Interviewer: The target is an ester cyclase from an unclassified Streptomyces, possibly just one domain of it.

Its sequence: MSSTLQRAGDVNLTENKAVVQSFVDAWNTRDFDRFAELMGEGAVLRIGGGIVPCDPAATRAIASEWTTAFPDWRFDLLALVAEDDLVVAHMPYSGTHQHAINGIPATGRSCVVDEIVIFRLADQKIAEAWEVYDEAGMWRQLGVDQVATPK

The starting minibinder, 94 residues long: SEEEEELFELIEEALEEIKEENEDTYEALEDRFEYIKKNIKNPEDPEERAYSENYLYSFIDMLLSTGLLDDEEQKEEIKRYAEEVLGVDFEEEQ

Predicted starting complex, target first:
């Protein structure tokens, strides 16, 4: 332990932030083996008023589907704050809609979408996430009329 | 509206409590809430307001379900005002 007197709780916060940083980096470098590996076996995502599985297999499928539709999708990690077992990430994303997804034909348009994702960590893996983003704003930027399409 | 302003005040009080636990968490969340609030109060058009209400819904669901707030009466009050302002039922949509 360094002379800076780190407590066990402070070490856990640092480790939790590192997991989320790795998650973002894995996506941005298309390392989807690592991306999926960071998810807990029973992990779930709360998004758009619903709860969907995001265990490793589900996460890999989601990543494949969305990066096919938006080949240049990336996150811009602007802020990363850990507290207890949570990490709050301000991580806008951007991409260009090049292939169909969710029944919506490619629009060829780009979007930049603001989002906060809150991650709950357990055993150095992501156990739960809350995605807080302007989904309707995304579809508006892409020129799509159907705003409330469920995921 | 008076209910909308009360909801915003309740959320701001909740964020101040979060600040007491972790100032950096507060700064990240408060910045996003101010963005949402601005677009609800001063939308460029009716569609921007509707989109911002969806964003507010997600923000509130996060506050109610993450454990960042631990006062059940406070959470219930936020839920009640949010359901009135947004015209949704958090119990059925969670």
């Amino acid at each position: 332990m360094s002379s800076t007197l780190q407590r066990a709780g402070d070490v856990n916060l640092t480790e939790n932030k590192a997991v989320v940083q790795s998650f973002v980096d894995a996506w941005n470098t298309r390392d989807f083996d690592r991306f999926a590996e960071l998810m807990g076996e029973g992990a779930v995502l709360r998004i758009g008023g619903g709860i969907v599985p995001c265990d490793p297999a589900a996460t890999r499928a989601i990543a494949s589907e969305w990066t096919t539709a938006f080949p240049d999708w990336r996150f811009d990690l602007l802020a990363l704050v850990a507290e207890d077992d949570l990490v709050v990430a301000h991580m806008p994303y951007s991409g260009t809609h090049q292939h169909a997804i969710n029944g919506i034909p490619a629009t060829g348009r780009s979007c930049v979408v603001d989002e906060i994702v809150i991650f709950r960590l357990a055993d150095q893996k992501i156990a739960e996430a809350w995605e807080v983003y302007d989904e309707a704003g995304m579809w508006r930027q892409l020129g799509v009329d159907q705003v409330a399409t469920p995921k | 509206s008076e209910e909308e302003e009360e909801l915003f005040e309740l959320i701001e009080e909740a964020l101040e409590e979060i600040k007491e636990e972790n100032e950096d968490t507060y700064e990240a969340l408060e910045d996003r809430f101010e963005y949402i609030k601005k677009n609800i109060k001063n939308p460029e058009d009716p569609e921007e307001r509707a989109y911002s209400e969806n964003y507010l819904y997600s923000f509130i669901d996060m506050l109610l379900s993450t454990g960042l707030l631990d006062d059940e009466e406070q959470k219930e009050e936020i839920k009640r005002y949010a359901e009135e302002v947004l015209g949704v039922d958090f119990e059925e949509e969670q």

Where do they meet?

Designer: On the target's strands, around Ile116, Ile118, Trp130 and Val132, and on the neighbouring loops and helix. All structures and effects on binding here are computed, and none has been tested experimentally.

Interviewer: In the binder's second helix, Leu29 grazes target Ile116 and Ile118. What does Leu29→Trp do to complex formation?

Designer: It is predicted to be strongly disfavoured. No reliable binding arrangement emerges, probably because the large indole cannot fit. We keep leucine.

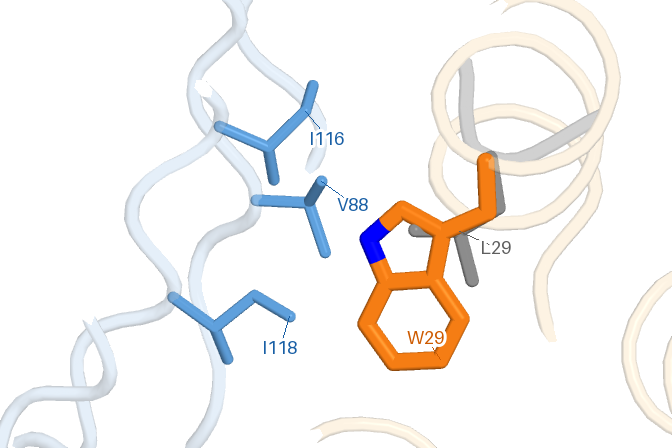
Leu29→Trp overlaid on the earlier pose near target Val88, Ile116 and Ile118, with the old side chain gray, the new one orange and target residues blue. Only one of the repeated predictions is pictured each time, with dashes for its possible hydrogen bonds; the text counts only contacts that most of the models share.

Interviewer: Tyr51, in the binder's third helix, rests on target Ala136. Is predicted binding better after Tyr51→Phe?

Designer: Not better; it is predicted unchanged. Phenylalanine meets Ala136 and Val147, so the hydroxyl seems dispensable. Tyrosine stays.

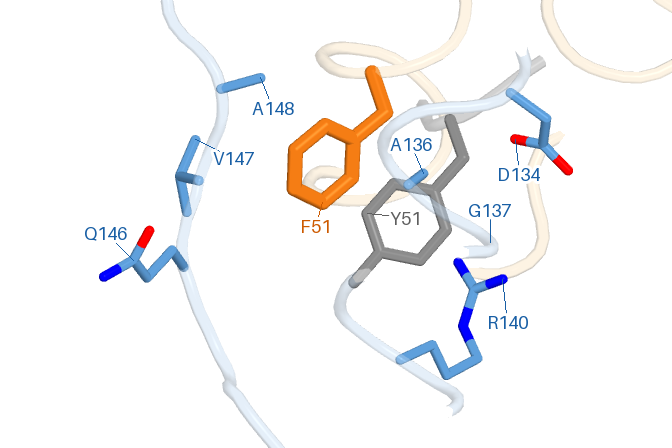
Tyr51→Phe with target Ala136 and Val147.

Interviewer: Ala28, in the second helix, only brushes target Val88 and Ile116. How would you classify Ala28→Ile?

Designer: Strongly affinity-enhancing, by prediction. Isoleucine packs against target Ala79, Val88 and Ile116, likely filling hydrophobic space that a methyl group leaves empty. This becomes the working design.

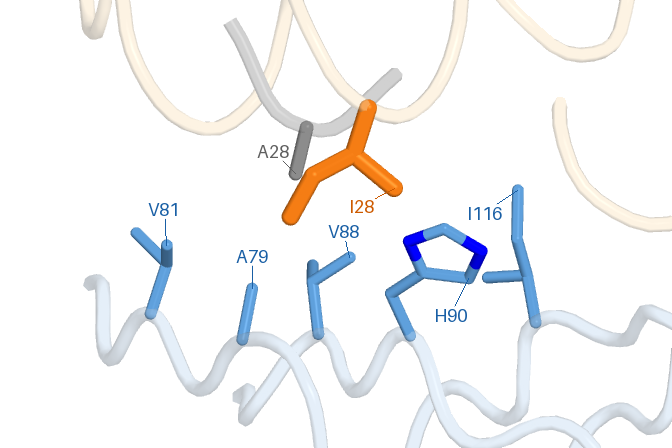
Ala28→Ile with target Ala79, Val88 and Ile116.

Interviewer: A turn along, Arg32 lies against target Ile116 and forms a salt bridge with Asp114. Characterise Arg32→Ile.

Designer: Neutral: predicted binding is unaltered. Isoleucine keeps only the Ile116 contact. Binder Asp45 gains a salt bridge to target Arg140, and binder Asp31 no longer sits near the like-charged Asp114, which may compensate. Arginine remains.

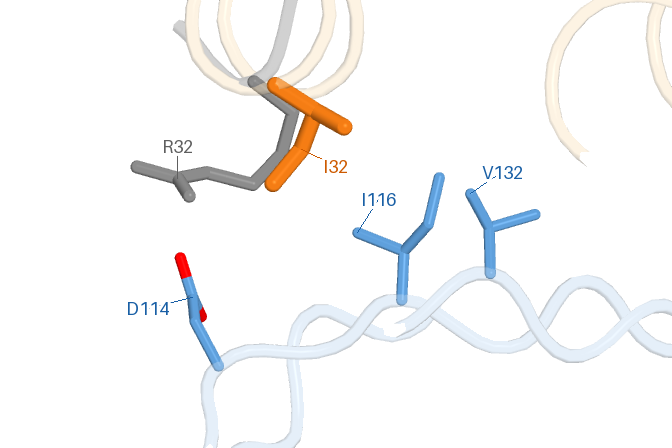
Arg32→Ile with target Asp114, Ile116 and Val132.

Interviewer: Third-helix Tyr57 lies on target Gly49. Is weaker binding predicted for Tyr57→Gln?

Designer: No, comparable binding is predicted. Glutamine also covers Gly49, so a ring appears unnecessary. The working design stands.

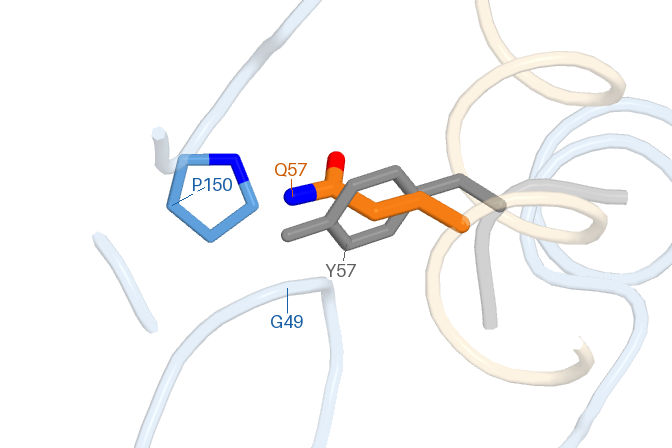
Tyr57→Gln with target Gly49 and Pro150.

Interviewer: Further along that helix, Met62 sits against target Ile118, Trp130 and Val132. How does Met62→Glu affect complex formation?

Designer: It is predicted to be heavily disfavoured, with no dependable pose. Burying a carboxylate among hydrophobic side chains probably strips away its water without supplying a partner. Methionine stays.

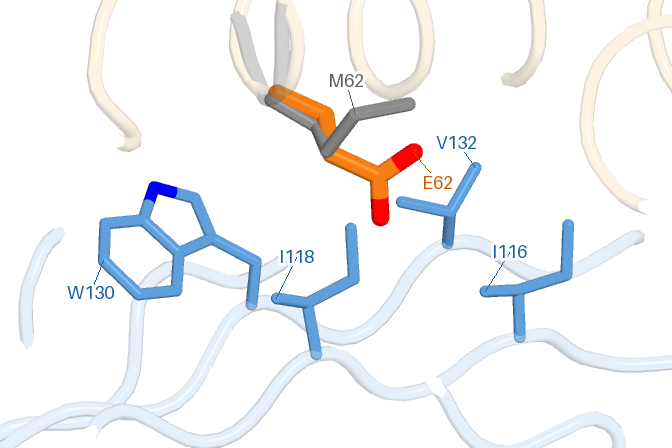
Met62→Glu overlaid on the earlier pose, with target Ile118, Trp130 and Val132.

Interviewer: Second-helix Tyr35 hydrogen-bonds to target Asp134, while third-helix Glu47 grazes target Asp145. Is modelled binding better after Tyr35→Ile with Glu47→Arg?

Designer: Better, yes, in the prediction. Ile35 has no lasting target contact, while Arg47 rests on Asp145 and hydrogen-bonds to its backbone. Binder Asp31 also loses its proximity to target Asp114. A positive charge plausibly suits Asp145, but neither change can be credited alone. Both enter the working design.

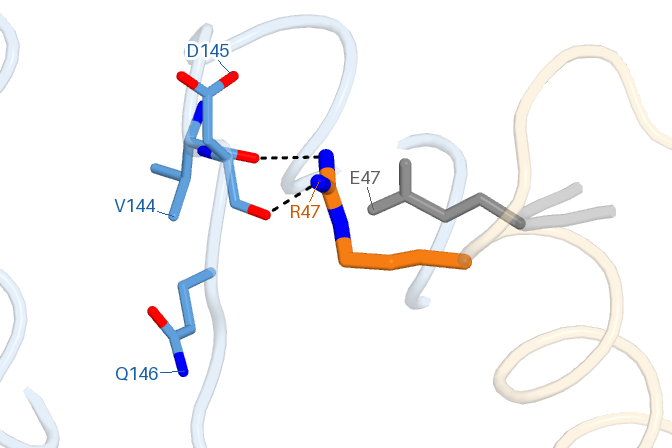
Glu47→Arg with target Val144, Asp145 and Gln146.

Interviewer: Third-helix Tyr55 covers target Val132, Tyr133 and Asp134. How would you classify Tyr55→Phe?

Designer: Predicted neutral. Phenylalanine covers the same residues, suggesting the hydroxyl adds little. The change is not kept.

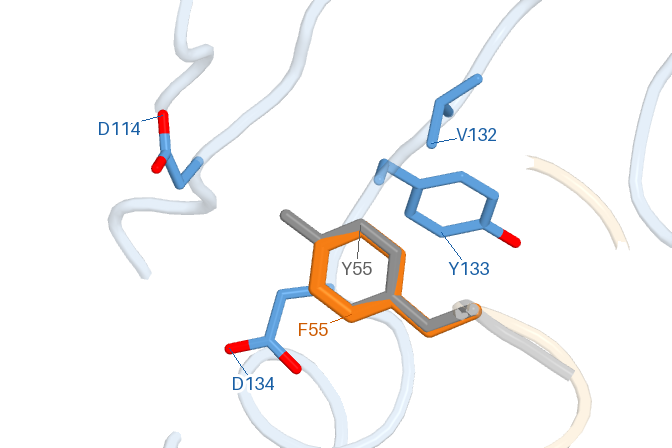
Tyr55→Phe with target Val132, Tyr133 and Asp134.

Interviewer: In the binder's tail, Glu93 skims target Arg46 and Ile51. What is the effect of Glu93→Ile?

Designer: Neutral: modelled binding is unaltered. Isoleucine finds no stable contact, so the tail probably contributes little. We retain glutamate.

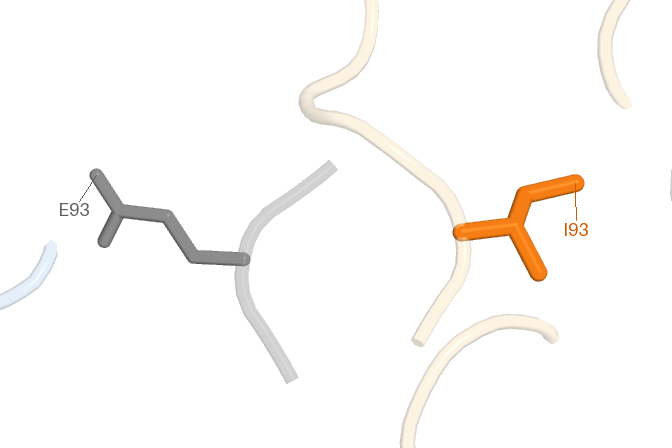
Glu93→Ile, with the old binder overlaid on the new pose and no target residue near enough to draw.

Interviewer: Binder Tyr51 now contacts target Ala136 and Val147, while nearby Asn54 has no regular partner. Would Tyr51→Trp with Asn54→Arg be expected to bind less well?

Designer: No, similar binding is expected. Tryptophan meets target Glu135, Ala136 and Trp139, and arginine forms a salt bridge with Glu135. The contacts don't explain the lack of gain. Neither change is kept.

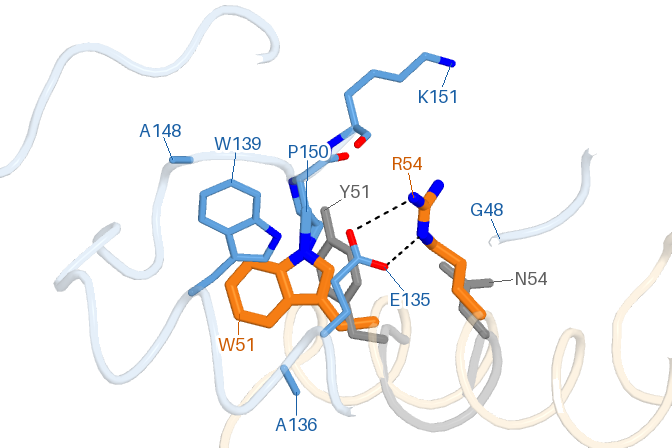
Tyr51→Trp and Asn54→Arg with target Glu135, Ala136 and Trp139.

Interviewer: Asp45, in a binder loop, has no consistent target contact in the working design. What does Asp45→Ser do to complex formation?

Designer: It is predicted to leave it unaffected. Serine finds no partner either, presumably being too peripheral. Aspartate stays.

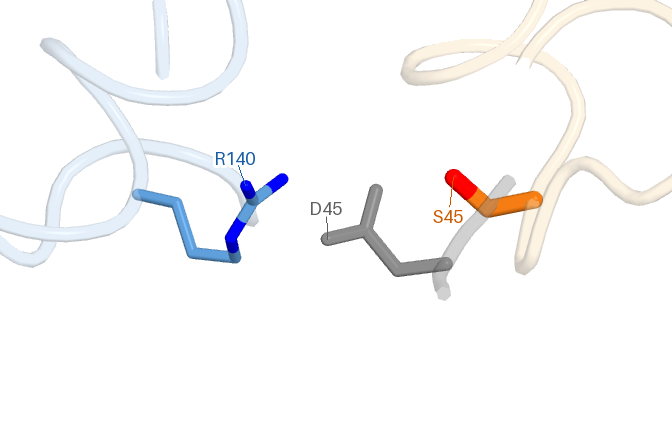
Asp45→Ser with target Arg140.

Interviewer: Its neighbour Glu44 brushes target Arg140, and binder Glu93 still skims target Arg46 and Ile51. Is computed binding better after Glu44→Trp with Glu93→Met?

Designer: Not better; the prediction is unchanged. Tryptophan makes no persistent contact, and methionine reaches only target Gly49. Neither seems to find a pocket, and neither is carried forward.

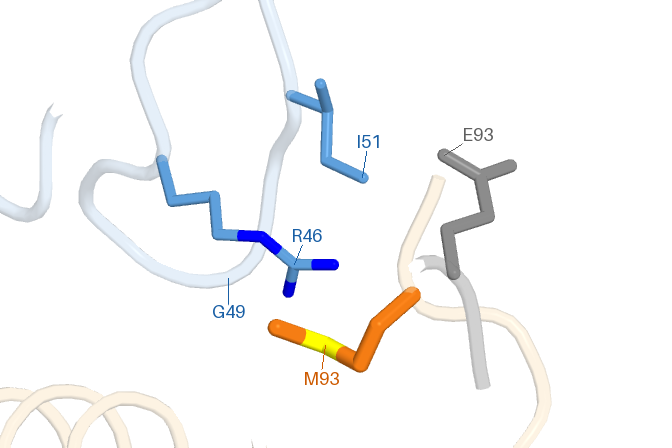
Glu93→Met with target Arg46, Gly49 and Ile51, the old binder overlaid on the new pose.

Interviewer: Classify Tyr51→Trp, again at the position facing target Ala136 and Val147, together with Gln94→Ser at the binder's unengaged end.

Designer: Neutral, as modelled. Tryptophan spreads across target Glu135, Ala136, Trp139, Ala148 and Pro150, while serine stays unengaged. Tyrosine may already provide enough aromatic surface, and the working design stands.

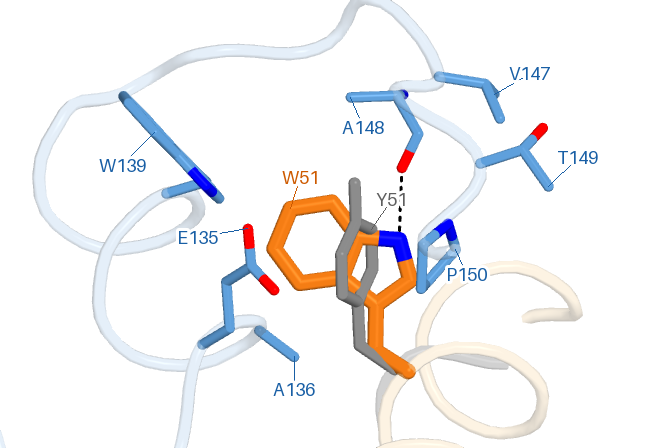
Tyr51→Trp with target Glu135, Ala136, Trp139, Ala148 and Pro150.

Interviewer: Binder Arg47 holds target Asp145, and binder Glu48 forms a salt bridge with target Arg140. Characterise Arg47→Ile with Glu48→Asn.

Designer: Neutral: computed binding is unaltered. Isoleucine only skirts the target's Val144 to Val147 stretch, and asparagine grazes Ala136. The charged contacts seem dispensable, perhaps because water competes for them, which is further reason not to credit Arg47 alone for the earlier gain. Neither change is adopted.

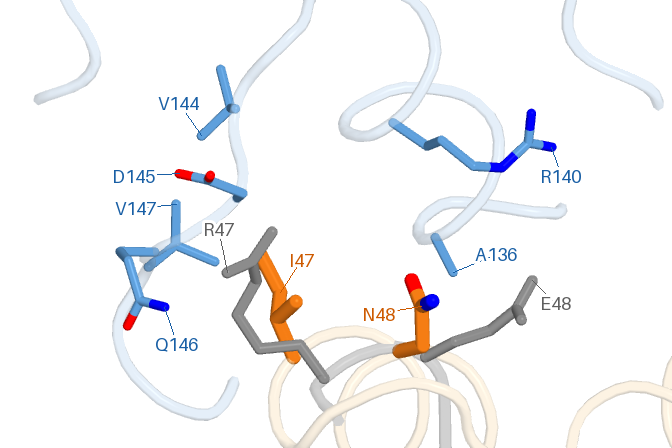
Arg47→Ile and Glu48→Asn with target Ala136, Arg140 and Asp145.

Interviewer: Binder Leu29 now just grazes target Ile116. Is weaker binding predicted for Leu29→Val?

Designer: No, comparable binding is expected. Valine makes the same glancing contact. Given the tryptophan result, this position seems to accept a smaller side chain but not a much larger one. Leucine remains.

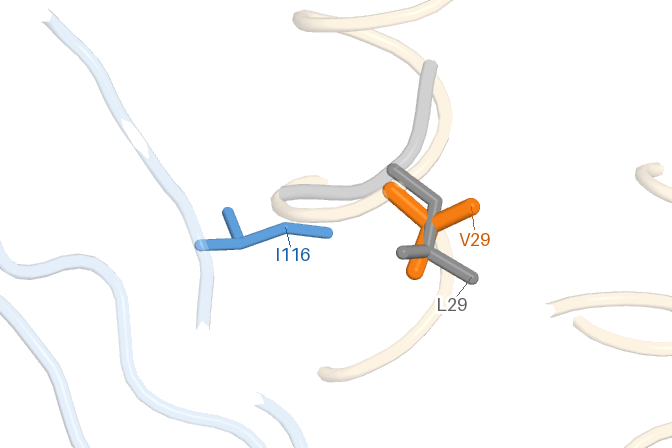
Leu29→Val with target Ile116.

Interviewer: Binder Tyr55 still covers target Val132, Tyr133 and Asp134. What does Tyr55→Ser do to complex formation?

Designer: It is predicted to be favoured. Serine hydrogen-bonds to the backbone of Tyr133. Binder Arg32 shifts its packing from target Asp114 to Val132 and Asp134, and binder Tyr51 gains contact with target Trp139. Since phenylalanine made no difference, removing the ring may let the surfaces settle closer, with the short hydroxyl reaching the backbone. Serine joins the working design.

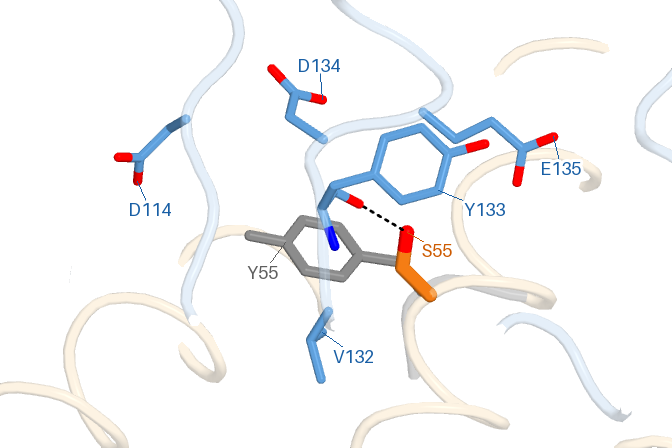
Tyr55→Ser with target Val132, Tyr133 and Asp134.

Interviewer: Late in the third helix, Ser65 hydrogen-bonds to target Trp130. Is modelled binding better after Ser65→Asn?

Designer: Not better; it is predicted to be about the same. Asparagine leans on target Arg46 and Trp130, while binder Asp61 picks up a hydrogen bond to Trp130, possibly compensating. Serine stays.

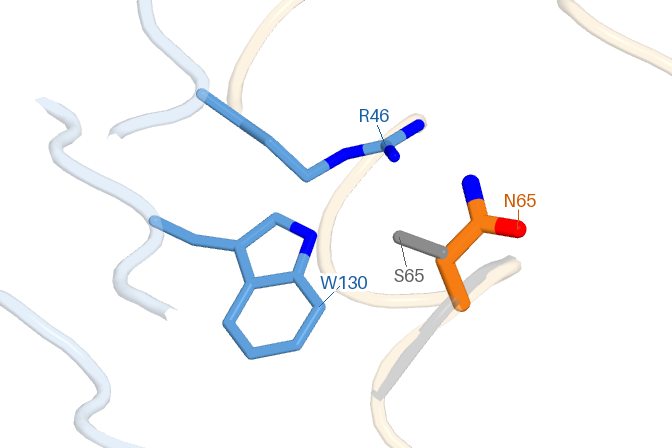
Ser65→Asn with target Arg46 and Trp130.

Interviewer: Binder Asp61 forms a salt bridge with target Arg46, a turn from Ser65 and its bond to target Trp130. Classify Asp61→Trp with Ser65→Met.

Designer: Predicted neutral. Tryptophan lies over target Gly48 and Gly49, methionine meets Arg46 and Trp130, and binder Met62 packs more widely. That packing may simply offset the lost polar bonds. Neither change is kept.

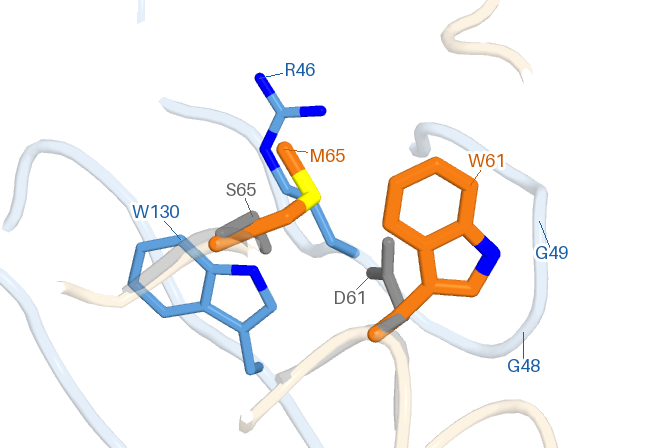
Asp61→Trp and Ser65→Met with target Arg46, Gly48, Gly49 and Trp130.

Interviewer: Which design is best overall?

Designer: The one combining Ala28→Ile, Tyr35→Ile, Glu47→Arg and Tyr55→Ser. It is predicted to bind far better than the start, with a confidently modelled interface.

Its sequence: SEEEEELFELIEEALEEIKEENEDTYEILEDRFEIIKKNIKNPEDPRERAYSENSLYSFIDMLLSTGLLDDEEQKEEIKRYAEEVLGVDFEEEQ

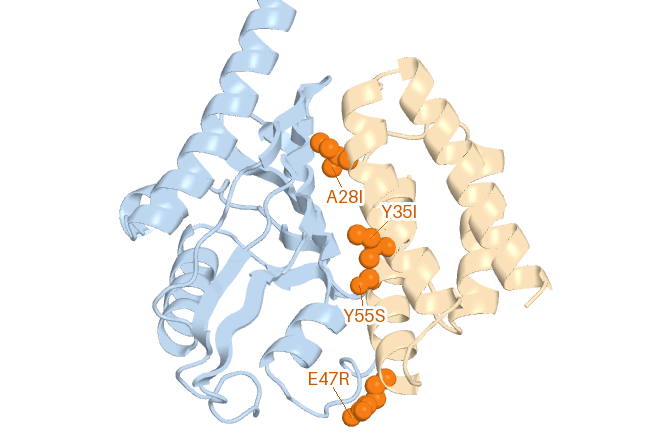
The final complex, with the target pale blue, the binder pale orange and side chains that differ from the start as orange spheres.

Interviewer: So what does this target want from a binder?

Designer: The predictions favour hydrophobic side chains against its strands: isoleucine at binder position 28, which ends up on target Val88, His90 and Ile116, and methionine at 62, over Ile118 and Trp130. At 55 they favour a small serine that can bond to the target's Tyr133 backbone. Ile35 and Arg47 are supported only as a pair.

Binder position 51 accepts any of the three aromatics tried beside target Ala136. The salt bridges examined appear replaceable, and the changes in the binder's loop and tail bring no predicted gain. What the predictions warn against is tryptophan's bulk at 29 and a negative charge at 62, in the hydrophobic heart of the interface.